# Mutating an antibody Fv against a Nakamurella ABM domain-containing protein

The target is an ABM domain-containing protein from Nakamurella: MTGSGPRDVTYRRWRLRPGVPAEAVRDLLRARIAPHYRTLDPAVELDLEQLQDAAAVLAIARWPDRTSYDRATQGPAYQAWLEAYRPILDEWDRLVEFETEWFTRGLL

The starting Fv, with residues prefixed H: (heavy) or L: (light) and numbered sequentially along each chain, is: VH: EVQLVESGGGLVQPGGSLRLSCAASGFTISKYHMTWVRQAPGKGLEWVSVITKRGNTYYADSVKGRFTISRHNSKNTLFLQMNSLRAEDTAVYYCAREDSGIPLAVWGQGTTVTVSS VL: DIQMTQSPSSLSASVGDRVTITCRASQSVYSFLNWYQQKPGKAPKLLIFAASFLQTGAPSRFSGSGSGTDFTLTISSLQPEDFATYYCQQDDRLDSLTFGQGTKLEIK

Folding the sequences together gives this model.
């Protein structure tokens, strides 16, 4: 836990494709997505929650602060990071379909 | 209606090359994972290759380095370039499409490749 | 690679029979197991995906069950058009799809 400021949070809602167990999505996130994000910023926290009233999951990325987010998501290193992410996203695409996203900034 | 039509099969000598085509209609090919599957005479089904909607390509070990999957989005056509052909590549080659995460939901009727002296 | 073993390799049955075909994976594939029907000279046709989901247009007499390593295709009352070869196929990863060797269902 870094000791400062409000966090910037990205939320992405993903519909589970027919027959896909949420456990498979969790396992892919844990095994490949979370480690990949740590190469971008080791302080970013990922979480995954299953919606109780829909066949969908909520992927959550919590950034330490806005400066951390802005610094991590720009430049040649970020472009290389995106290219290395594409095979992981190929597997992700088999499991889920994107529905919506939103962004928040912590007030506390 | 969604259709896949393979073409380009034929007789070729070992070590030769052949290019298969799969013409797609009723959908935009670049929005789906597209797959080649083959079946040797009297044998079962064998996955060959996939090109994902993101453009990444993957191959079975038996064809890696010899076969290249590609697509021409403006022609709505999938291709399989087959080089250094061997007798064991003799098969009917099918192209197939996923359907919203349902793998291999749509198939063409196949094109026959025979590798023989 | 994940090996898929079907049993039996062939069987003879009469119209109206209940038929069961099994498929075993060499390691867990979760529920990423599909069943195909193939008639001579024709392309395979998807019957069941994600272990137990009936594909649109497939007859309701077909059902699938199982998870992990052991899977079953059941035909509740065999019809004349069901005499064909049946394949299971795992797609746990998109770069390592494997099919079972097939089960030929013949008329008795």
């Amino acid at each position: 836990m870094t000791g400062s400021g409000p966090r910037d949070v990205t939320y992405r809602r993903w519909r589970l494709r027919p027959g896909v167990p949420a456990e498979a999505v969790r396992d892919l996130l844990r095994a490949r997505i979370a480690p990949h994000y740590r190469t971008l910023d080791p302080a970013v926290e990922l979480d995954l929650e299953q919606l109780q009233d829909a066949a969908a999951v909520l992927a959550i990325a919590r950034w330490p602060d806005r400066t951390s987010y802005d610094r991590a998501t720009q430049g040649p290193a970020y472009q290389a990071w995106l290219e290395a992410y594409r095979p992981i996203l190929d597997e992700w695409d088999r499991l889920v379909e994107f529905e919506t996203e939103w962004f928040t900034r912590g007030l506390l | 209606e969604v259709q896949l039509v393979e073409s380009g099969g034929g007789l070729v000598q070992p070590g030769g090359s052949l290019r298969l085509s799969c013409a797609a209609s009723g959908f935009t090919i670049s929005k789906y994972h597209m797959t080649w599957v083959r079946q040797a005479p009297g044998k079962g089904l064998e996955w060959v290759s996939v090109i994902t909607k993101r453009g990444n390509t993957y191959y079975a070990d038996s064809v890696k380095g010899r076969f290249t999957i590609s697509r021409h989005n403006s022609k709505n056509t999938l291709f399989l370039q087959m080089n250094s052909l061997r007798a064991e590549d003799t098969a009917v080659y099918y192209c197939a499409r996923e359907d919203s995460g349902i793998p291999l939901a749509v198939w063409g009727q196949g094109t026959t490749v025979t590798v023989s002296s | 690679d994940i090996q898929m073993t079907q049993s039996p390799s062939s069987l003879s049955a009469s119209v109206g029979d209940r038929v069961t075909i099994t498929c075993r994976a060499s390691q867990s594939v979760y529920s990423f197991l599909n069943w195909y029907q193939q008639k001579p000279g024709k392309a395979p046709k998807l019957l069941i995906f994600a272990a137990s989901f009936l594909q649109t247009g497939a007859p309701s007499r077909f059902s699938g069950s199982g998870s992990g390593t052991d899977f079953t295709l059941t035909i509740s009352s065999l019809q004349p058009e069901d005499f064909a070869t049946y394949y299971c196929q795992q797609d746990d990863r998109l770069d390592s799809l494997t099919f079972g060797q097939g089960t030929k269902l013949e008329i008795k």

All structures and effects on binding described here come from computation, not measurement.

1. The first candidate combines H:Y58D in CDR-H2 with the framework mutation L:F49L, for a large predicted loss against the starting design, our initial reference. There, H:Y58 hydrogen-bonds to target D90 and L:F49 rests against target P18. The mutant cannot be placed reliably on the target. An aspartate near D90 may be repelled, though either mutation could be responsible.

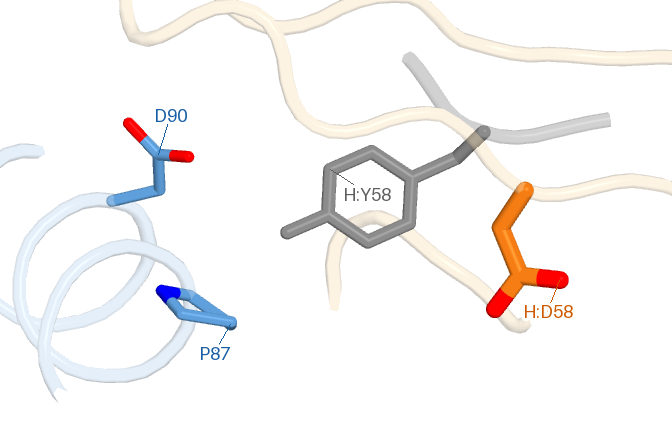
H:Y58D near target P87 and D90, with the old side chain gray, the new one orange and target residues blue. Only one of the repeated predictions is pictured each time, with dashes for its possible hydrogen bonds; some don't hold up in repeat predictions, and the text doesn't count them.

2. H:Y58P/L:Y30G/L:L94G is predicted to be very harmful, leaving no dependable binding geometry. In the reference, L:Y30 in CDR-L1 hydrogen-bonds to target D27, while L:L94 in CDR-L3 fits against target D90, E91 and R94. Glycine removes both side chains and may loosen their loops, and proline cannot supply the hydrogen bond of H:Y58.

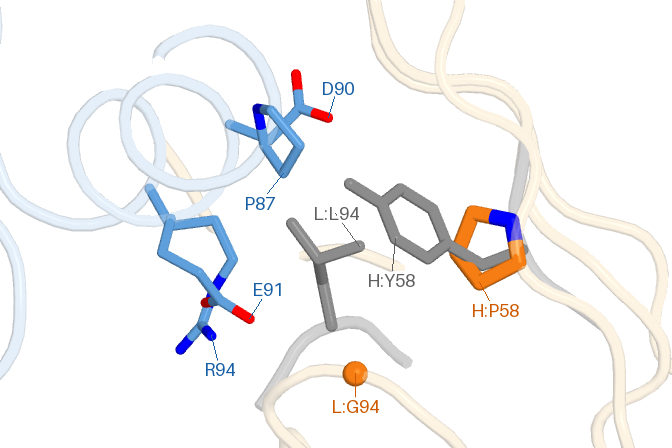
L:L94G and H:Y58P laid onto the reference pose, beside target P87, D90, E91 and R94.

3. H:K53R/H:Y58N/L:F32Q is far inferior by the score. H:K53 in CDR-H2 normally touches target D93, and L:F32 in CDR-L1 lies against target A24 and L95. Polar glutamine plausibly suits that nonpolar patch poorly, but the new complex is too uncertain to confirm this.

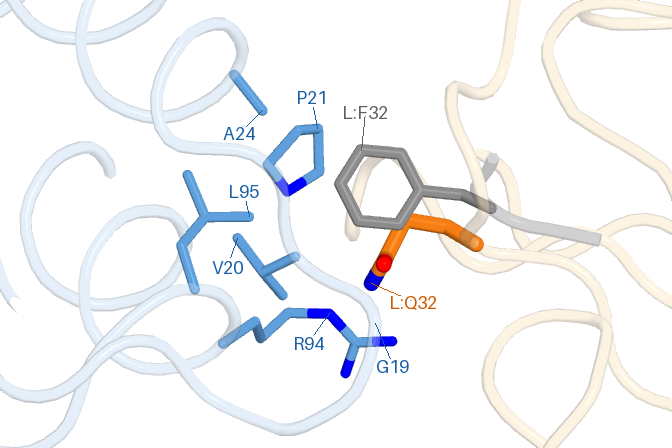
L:F32Q with target V20, A24, L95 and their neighbors.

4. Pairing H:R54K/H:Y58I in CDR-H2 brings a large predicted loss and no trustworthy pose. In the reference, H:R54 lies along target L89 and forms a salt bridge with target D93. Lysine keeps the charge but lacks arginine's broad hydrogen-bonding group. Every candidate so far also replaces H:Y58, so that tyrosine is a suspect too.

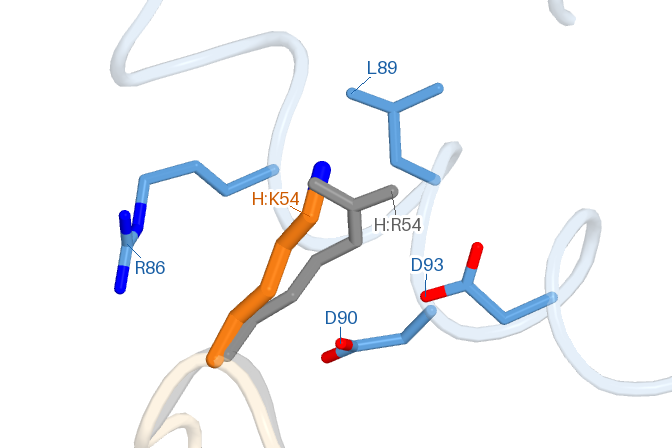
H:R54K overlaid on the reference pose, with target R86, L89, D90 and D93.

5. H:S100K/L:F53R/L:D92R, spanning CDR-H3, CDR-L2 and CDR-L3, gives a predicted gain and becomes the reference. L:R53 reaches target P18 as well as G19, which the phenylalanine already touched. L:R92 keeps the backbone hydrogen bond to target R94, and H:K100, like the serine, only grazes the target.

Elsewhere, L:D91 gains a salt bridge and H:G101 a backbone hydrogen bond to target R94, and L:S31 bonds to the backbone of target G19, while L:R93 loses its salt bridge to target E91. None of the new positive side chains forms a salt bridge itself, so the benefit may come from neighbors settling differently.

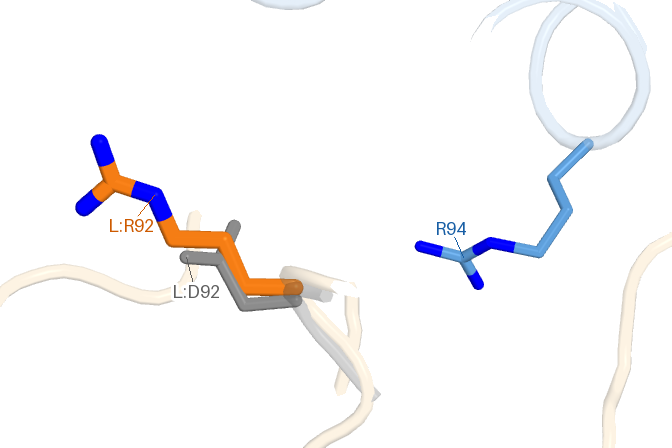
L:D92R beside target R94.

6. H:R54F/H:G101W is predicted to be strongly harmful. Phenylalanine cannot reproduce the salt bridge from H:R54 to target D93, and tryptophan adds bulk where the backbone of H:G101 bonds to target R94. Lost charge pairing and crowding are both plausible causes, although no reliable complex emerges to distinguish them.

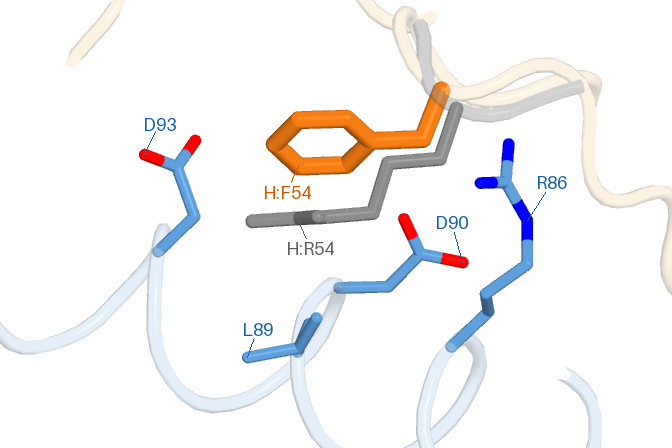
H:R54F among target R86, L89, D90 and D93.

7. H:N56T/L:D91S, in CDR-H2 and CDR-L3, is superior by the score and is carried forward as the reference. H:N56 hydrogen-bonded to target D90, whereas threonine leans on target P87, a nonpolar ring that may suit its methyl group. L:S91 gives up the salt bridge to target R94 but keeps the backbone hydrogen bond.

Around them, H:K53 gains a salt bridge to target D93, H:H33 meets target D90, and H:R54 settles against target R86. Hydrogen bonds from H:Y58, H:G101 and L:R92 disappear. A design can thus shed polar contacts and still improve in prediction, though neither mutation can be credited alone.

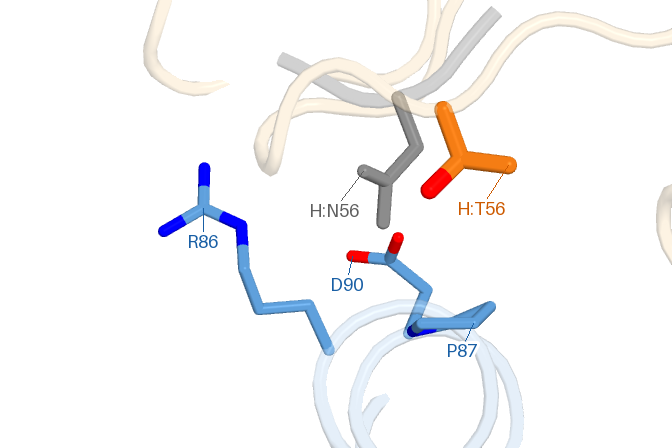
H:N56T with target R86, P87 and D90.

8. With H:T52N/H:Y58V/L:R92Y, the predicted loss is large and the binding geometry unresolved. H:T52 in CDR-H2 touches and hydrogen-bonds to target D90, while the other two positions now make only marginal contact. Disturbing the threonine's fit is the simplest guess, but the others may help shape their loops.

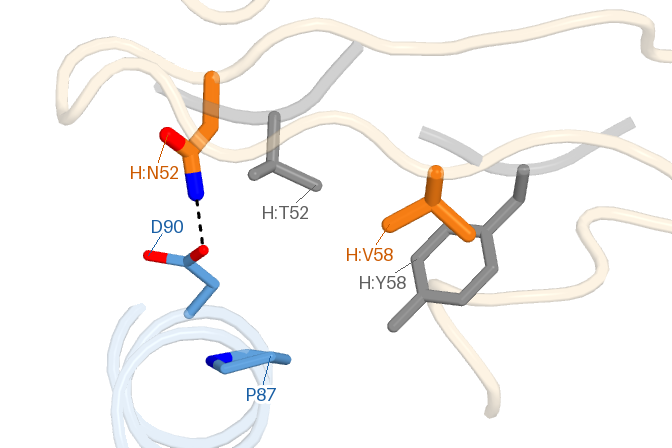
H:T52N and H:Y58V near target P87 and D90.

9. H:I102Y/L:L97F, in CDR-H3 and CDR-L3, proves far inferior by the score. H:I102 has no stable target contact, whereas tyrosine touches target V20 and hydrogen-bonds to the backbones of P18 and V20. L:F97, like the leucine, only brushes target R94, and L:R92 regains its backbone bond there. These added contacts do not explain the result.

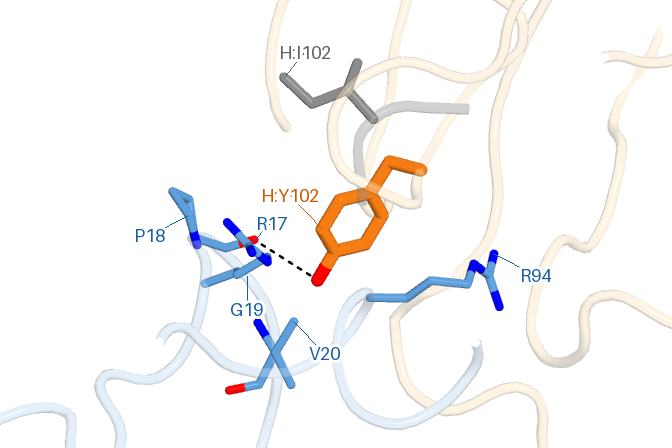
H:I102Y beside target R17, P18, G19, V20 and R94.

10. H:E98F/L:L94I/L:L97M is predicted to be very harmful and yields no credible pose. In the reference, H:E98 in CDR-H3 forms a salt bridge with target R94, which phenylalanine cannot do. Isoleucine also branches closer to the backbone than L:L94, possibly upsetting that residue's backbone hydrogen bond to target E91.

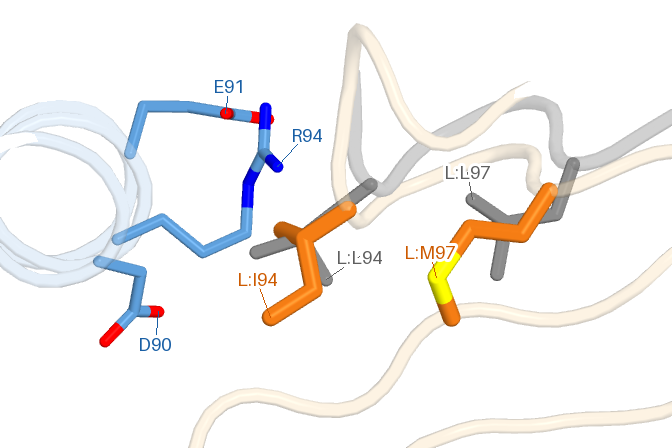
L:L94I and L:L97M with target D90, E91 and R94.

11. The CDR-L1 pair L:Y30R/L:F32L produces a large predicted loss. L:Y30 covers target P21, A24 and D27, hydrogen-bonding to the last, and L:F32 covers target V20, A24 and L95. Arginine could in principle pair with D27, but this mostly nonpolar surface may prefer aromatic rings. The mutant's own placement is uncertain.

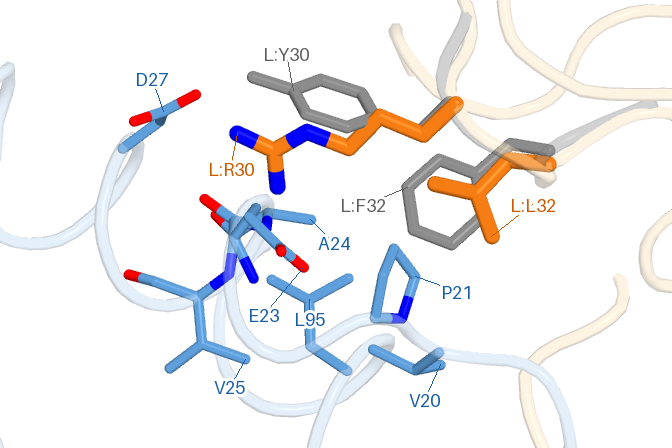
L:Y30R and L:F32L laid onto the reference pose, near target V20, P21, A24, D27 and L95.

12. H:R54W/L:Y30W/L:R93H is greatly inferior by the score, with no dependable complex. In the reference, H:R54 forms salt bridges with target D90 and D93 and hydrogen-bonds to the backbone of target L89, a network tryptophan is unlikely to replace. L:Y30W stays aromatic but loses the hydroxyl, while L:R93 has little contact to lose.

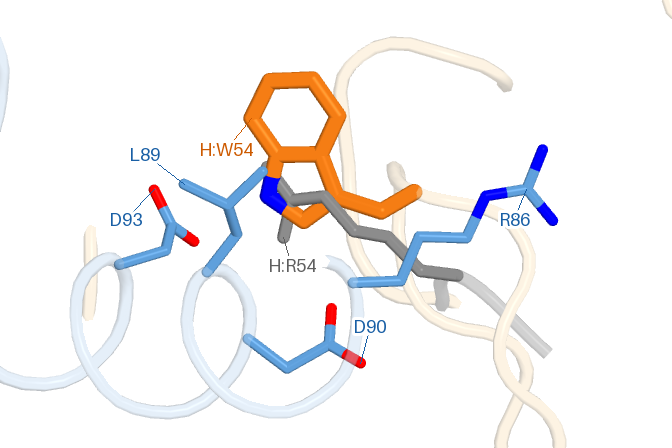
H:R54W among target R86, L89, D90 and D93.

13. H:H33Y/H:L104I/L:S91D is predicted to be harmful. In CDR-H1, H:Y33 still touches target R94 but trades the histidine's packing against target D90 for a hydrogen bond to its backbone. H:I104 in CDR-H3, like the leucine, has no lasting contact, and L:D91 keeps the backbone bond to R94. H:T56 and H:Y58 gain hydrogen bonds to D90, but these may not repay the lost salt bridge between H:K53 and target D93.

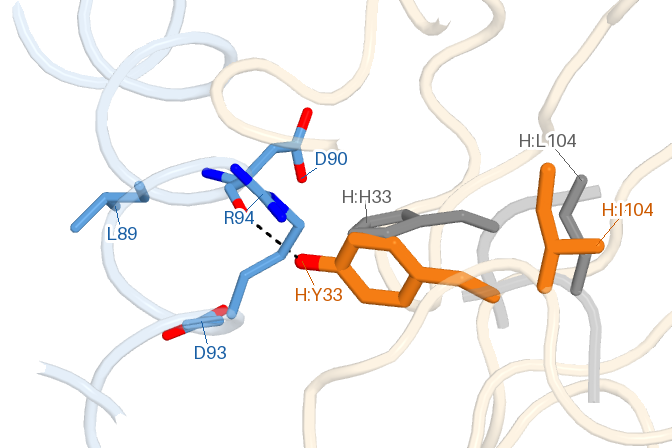
H:H33Y and H:L104I with target L89, D90, D93 and R94.

14. H:T52N/L:S31T results in a large predicted loss. The original side chains hydrogen-bond to target D90 and, from CDR-L1, to the backbone of target G19. Both replacements can form hydrogen bonds too, so reach and shape may be what matters, although the model offers no firm placement to check.

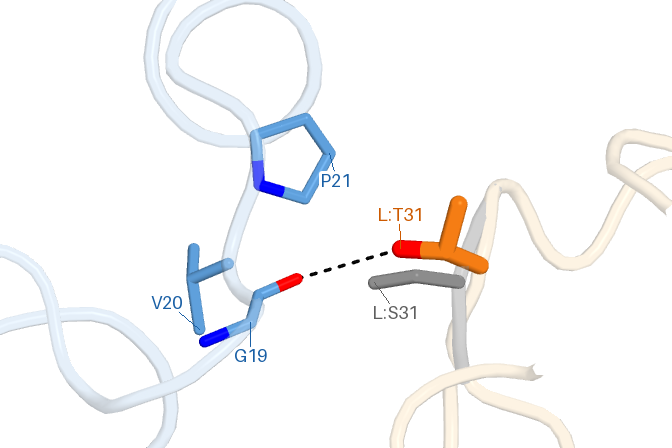
L:S31T beside target G19, V20 and P21.

15. H:T52L/H:G55L/L:S91D comes out inferior by the score. H:L52 lies against target P87 and D90 without the threonine's hydrogen bond, and H:L55 in CDR-H2 stays at the fringe, near target R86. L:D91 recovers its salt bridge to target R94, but L:D95 approaches the like-charged target E91. As in candidate 13, restoring L:D91 coincides with H:K53 losing target D93, which may contribute.

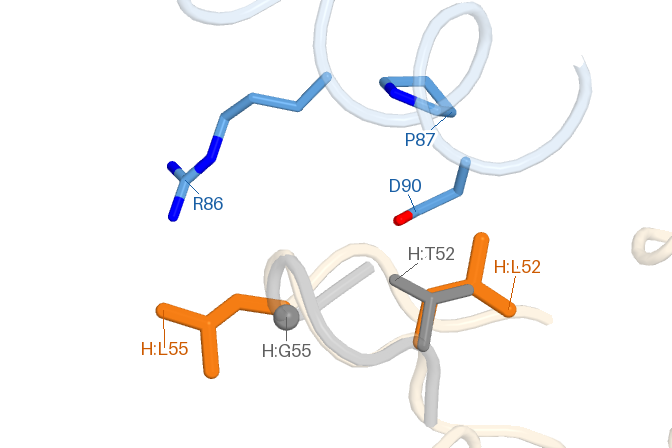
H:T52L and H:G55L near target R86, P87 and D90.

16. H:G101Q/L:F32L is predicted to be severely harmful. H:Q101 remains peripheral, while L:L32 keeps target V20 but no longer reaches A24 or L95. H:H33 and H:K53 also lose packing, despite new hydrogen bonds from H:T56 and H:K100. The shrunken nonpolar contact supports a role for the phenylalanine ring without isolating it.

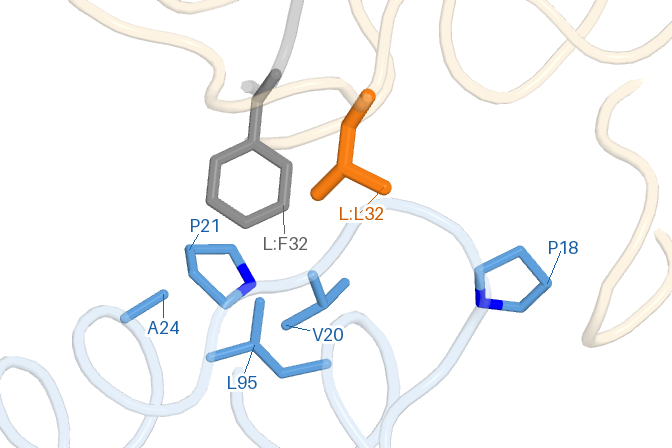
L:F32L with target P18, V20, P21, A24 and L95.

17. For H:K53Y/L:Y30R/L:S91N, the predicted loss is large and no pose is convincing. Tyrosine removes the charge that H:K53 offers target D93, and arginine removes the ring that L:Y30 lays over target P21 and A24. L:S91 bonds through its backbone, so the effect of asparagine there is harder to judge.

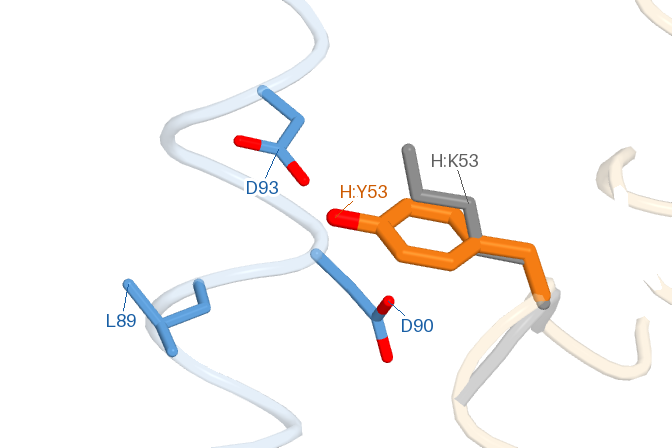
H:K53Y overlaid on the reference pose, with target L89, D90 and D93.

18. H:K53R/L:Y30R/L:R93E is far inferior by the score. H:R53 preserves the positive charge near target D93, but the L:Y30 ring is again missing, and L:E93 puts an acid near target E91. Lost packing or repulsion could be responsible, though the mutant's contacts cannot be assigned with confidence.

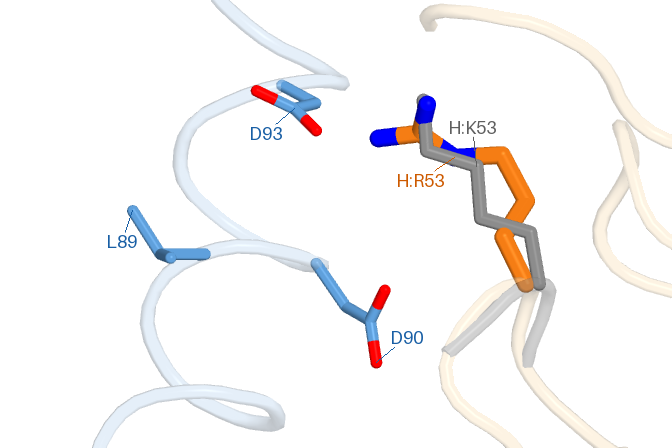
H:K53R laid onto the reference pose, beside target L89, D90 and D93.

The best design overall is candidate 7, which carries H:N56T/H:S100K/L:F53R/L:D91S/L:D92R. It represents a large predicted gain over the start, and its interface is modelled with moderate confidence. Its sequence is: VH: EVQLVESGGGLVQPGGSLRLSCAASGFTISKYHMTWVRQAPGKGLEWVSVITKRGTTYYADSVKGRFTISRHNSKNTLFLQMNSLRAEDTAVYYCAREDKGIPLAVWGQGTTVTVSS VL: DIQMTQSPSSLSASVGDRVTITCRASQSVYSFLNWYQQKPGKAPKLLIFAASRLQTGAPSRFSGSGSGTDFTLTISSLQPEDFATYYCQQSRRLDSLTFGQGTKLEIK

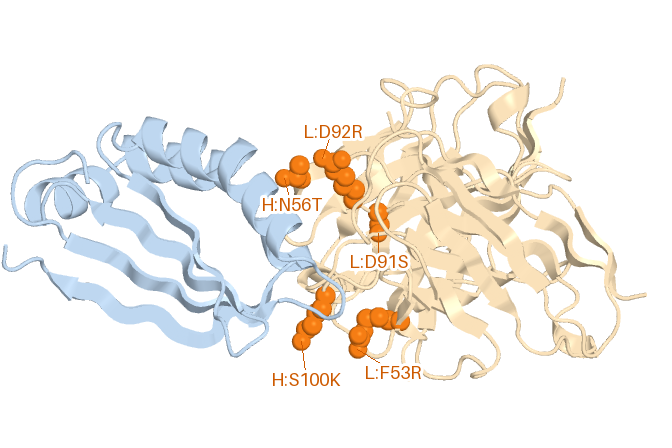
The whole final complex, with the target pale blue, the binder pale orange and side chains that differ from the start as orange spheres.

What does this target want from a binder? Mutations always come in groups here, so preferences at single positions are inferences. Along the target helix bearing D90 and D93, the predictions favor positive side chains at H:K53 and H:R54, a small hydrogen-bonding one at H:T52, and compact H:T56 against target P87. Target R94 is best met by acidic H:E98, packing from H:H33 and L:L94, and the backbone of L:S91.

On the target's nonpolar patch of V20, P21, A24 and L95, the predictions favor aromatic L:Y30 and L:F32, with the tyrosine also bonding to target D27. At the adjoining target loop, they favor small, polar L:S31 beside G19 and long L:R53 against P18.

The predictions argue against removing those aromatic rings, neutralizing the partners of target D93 or replacing H:E98, and against enlarging H:T52 or H:G101. H:Y58 is also best kept despite its slight final contact, since every candidate replacing it fares much worse. Extra hydrogen bonds alone are a poor guide: the favored designs keep the charged and aromatic contacts together while adjusting the residues around them.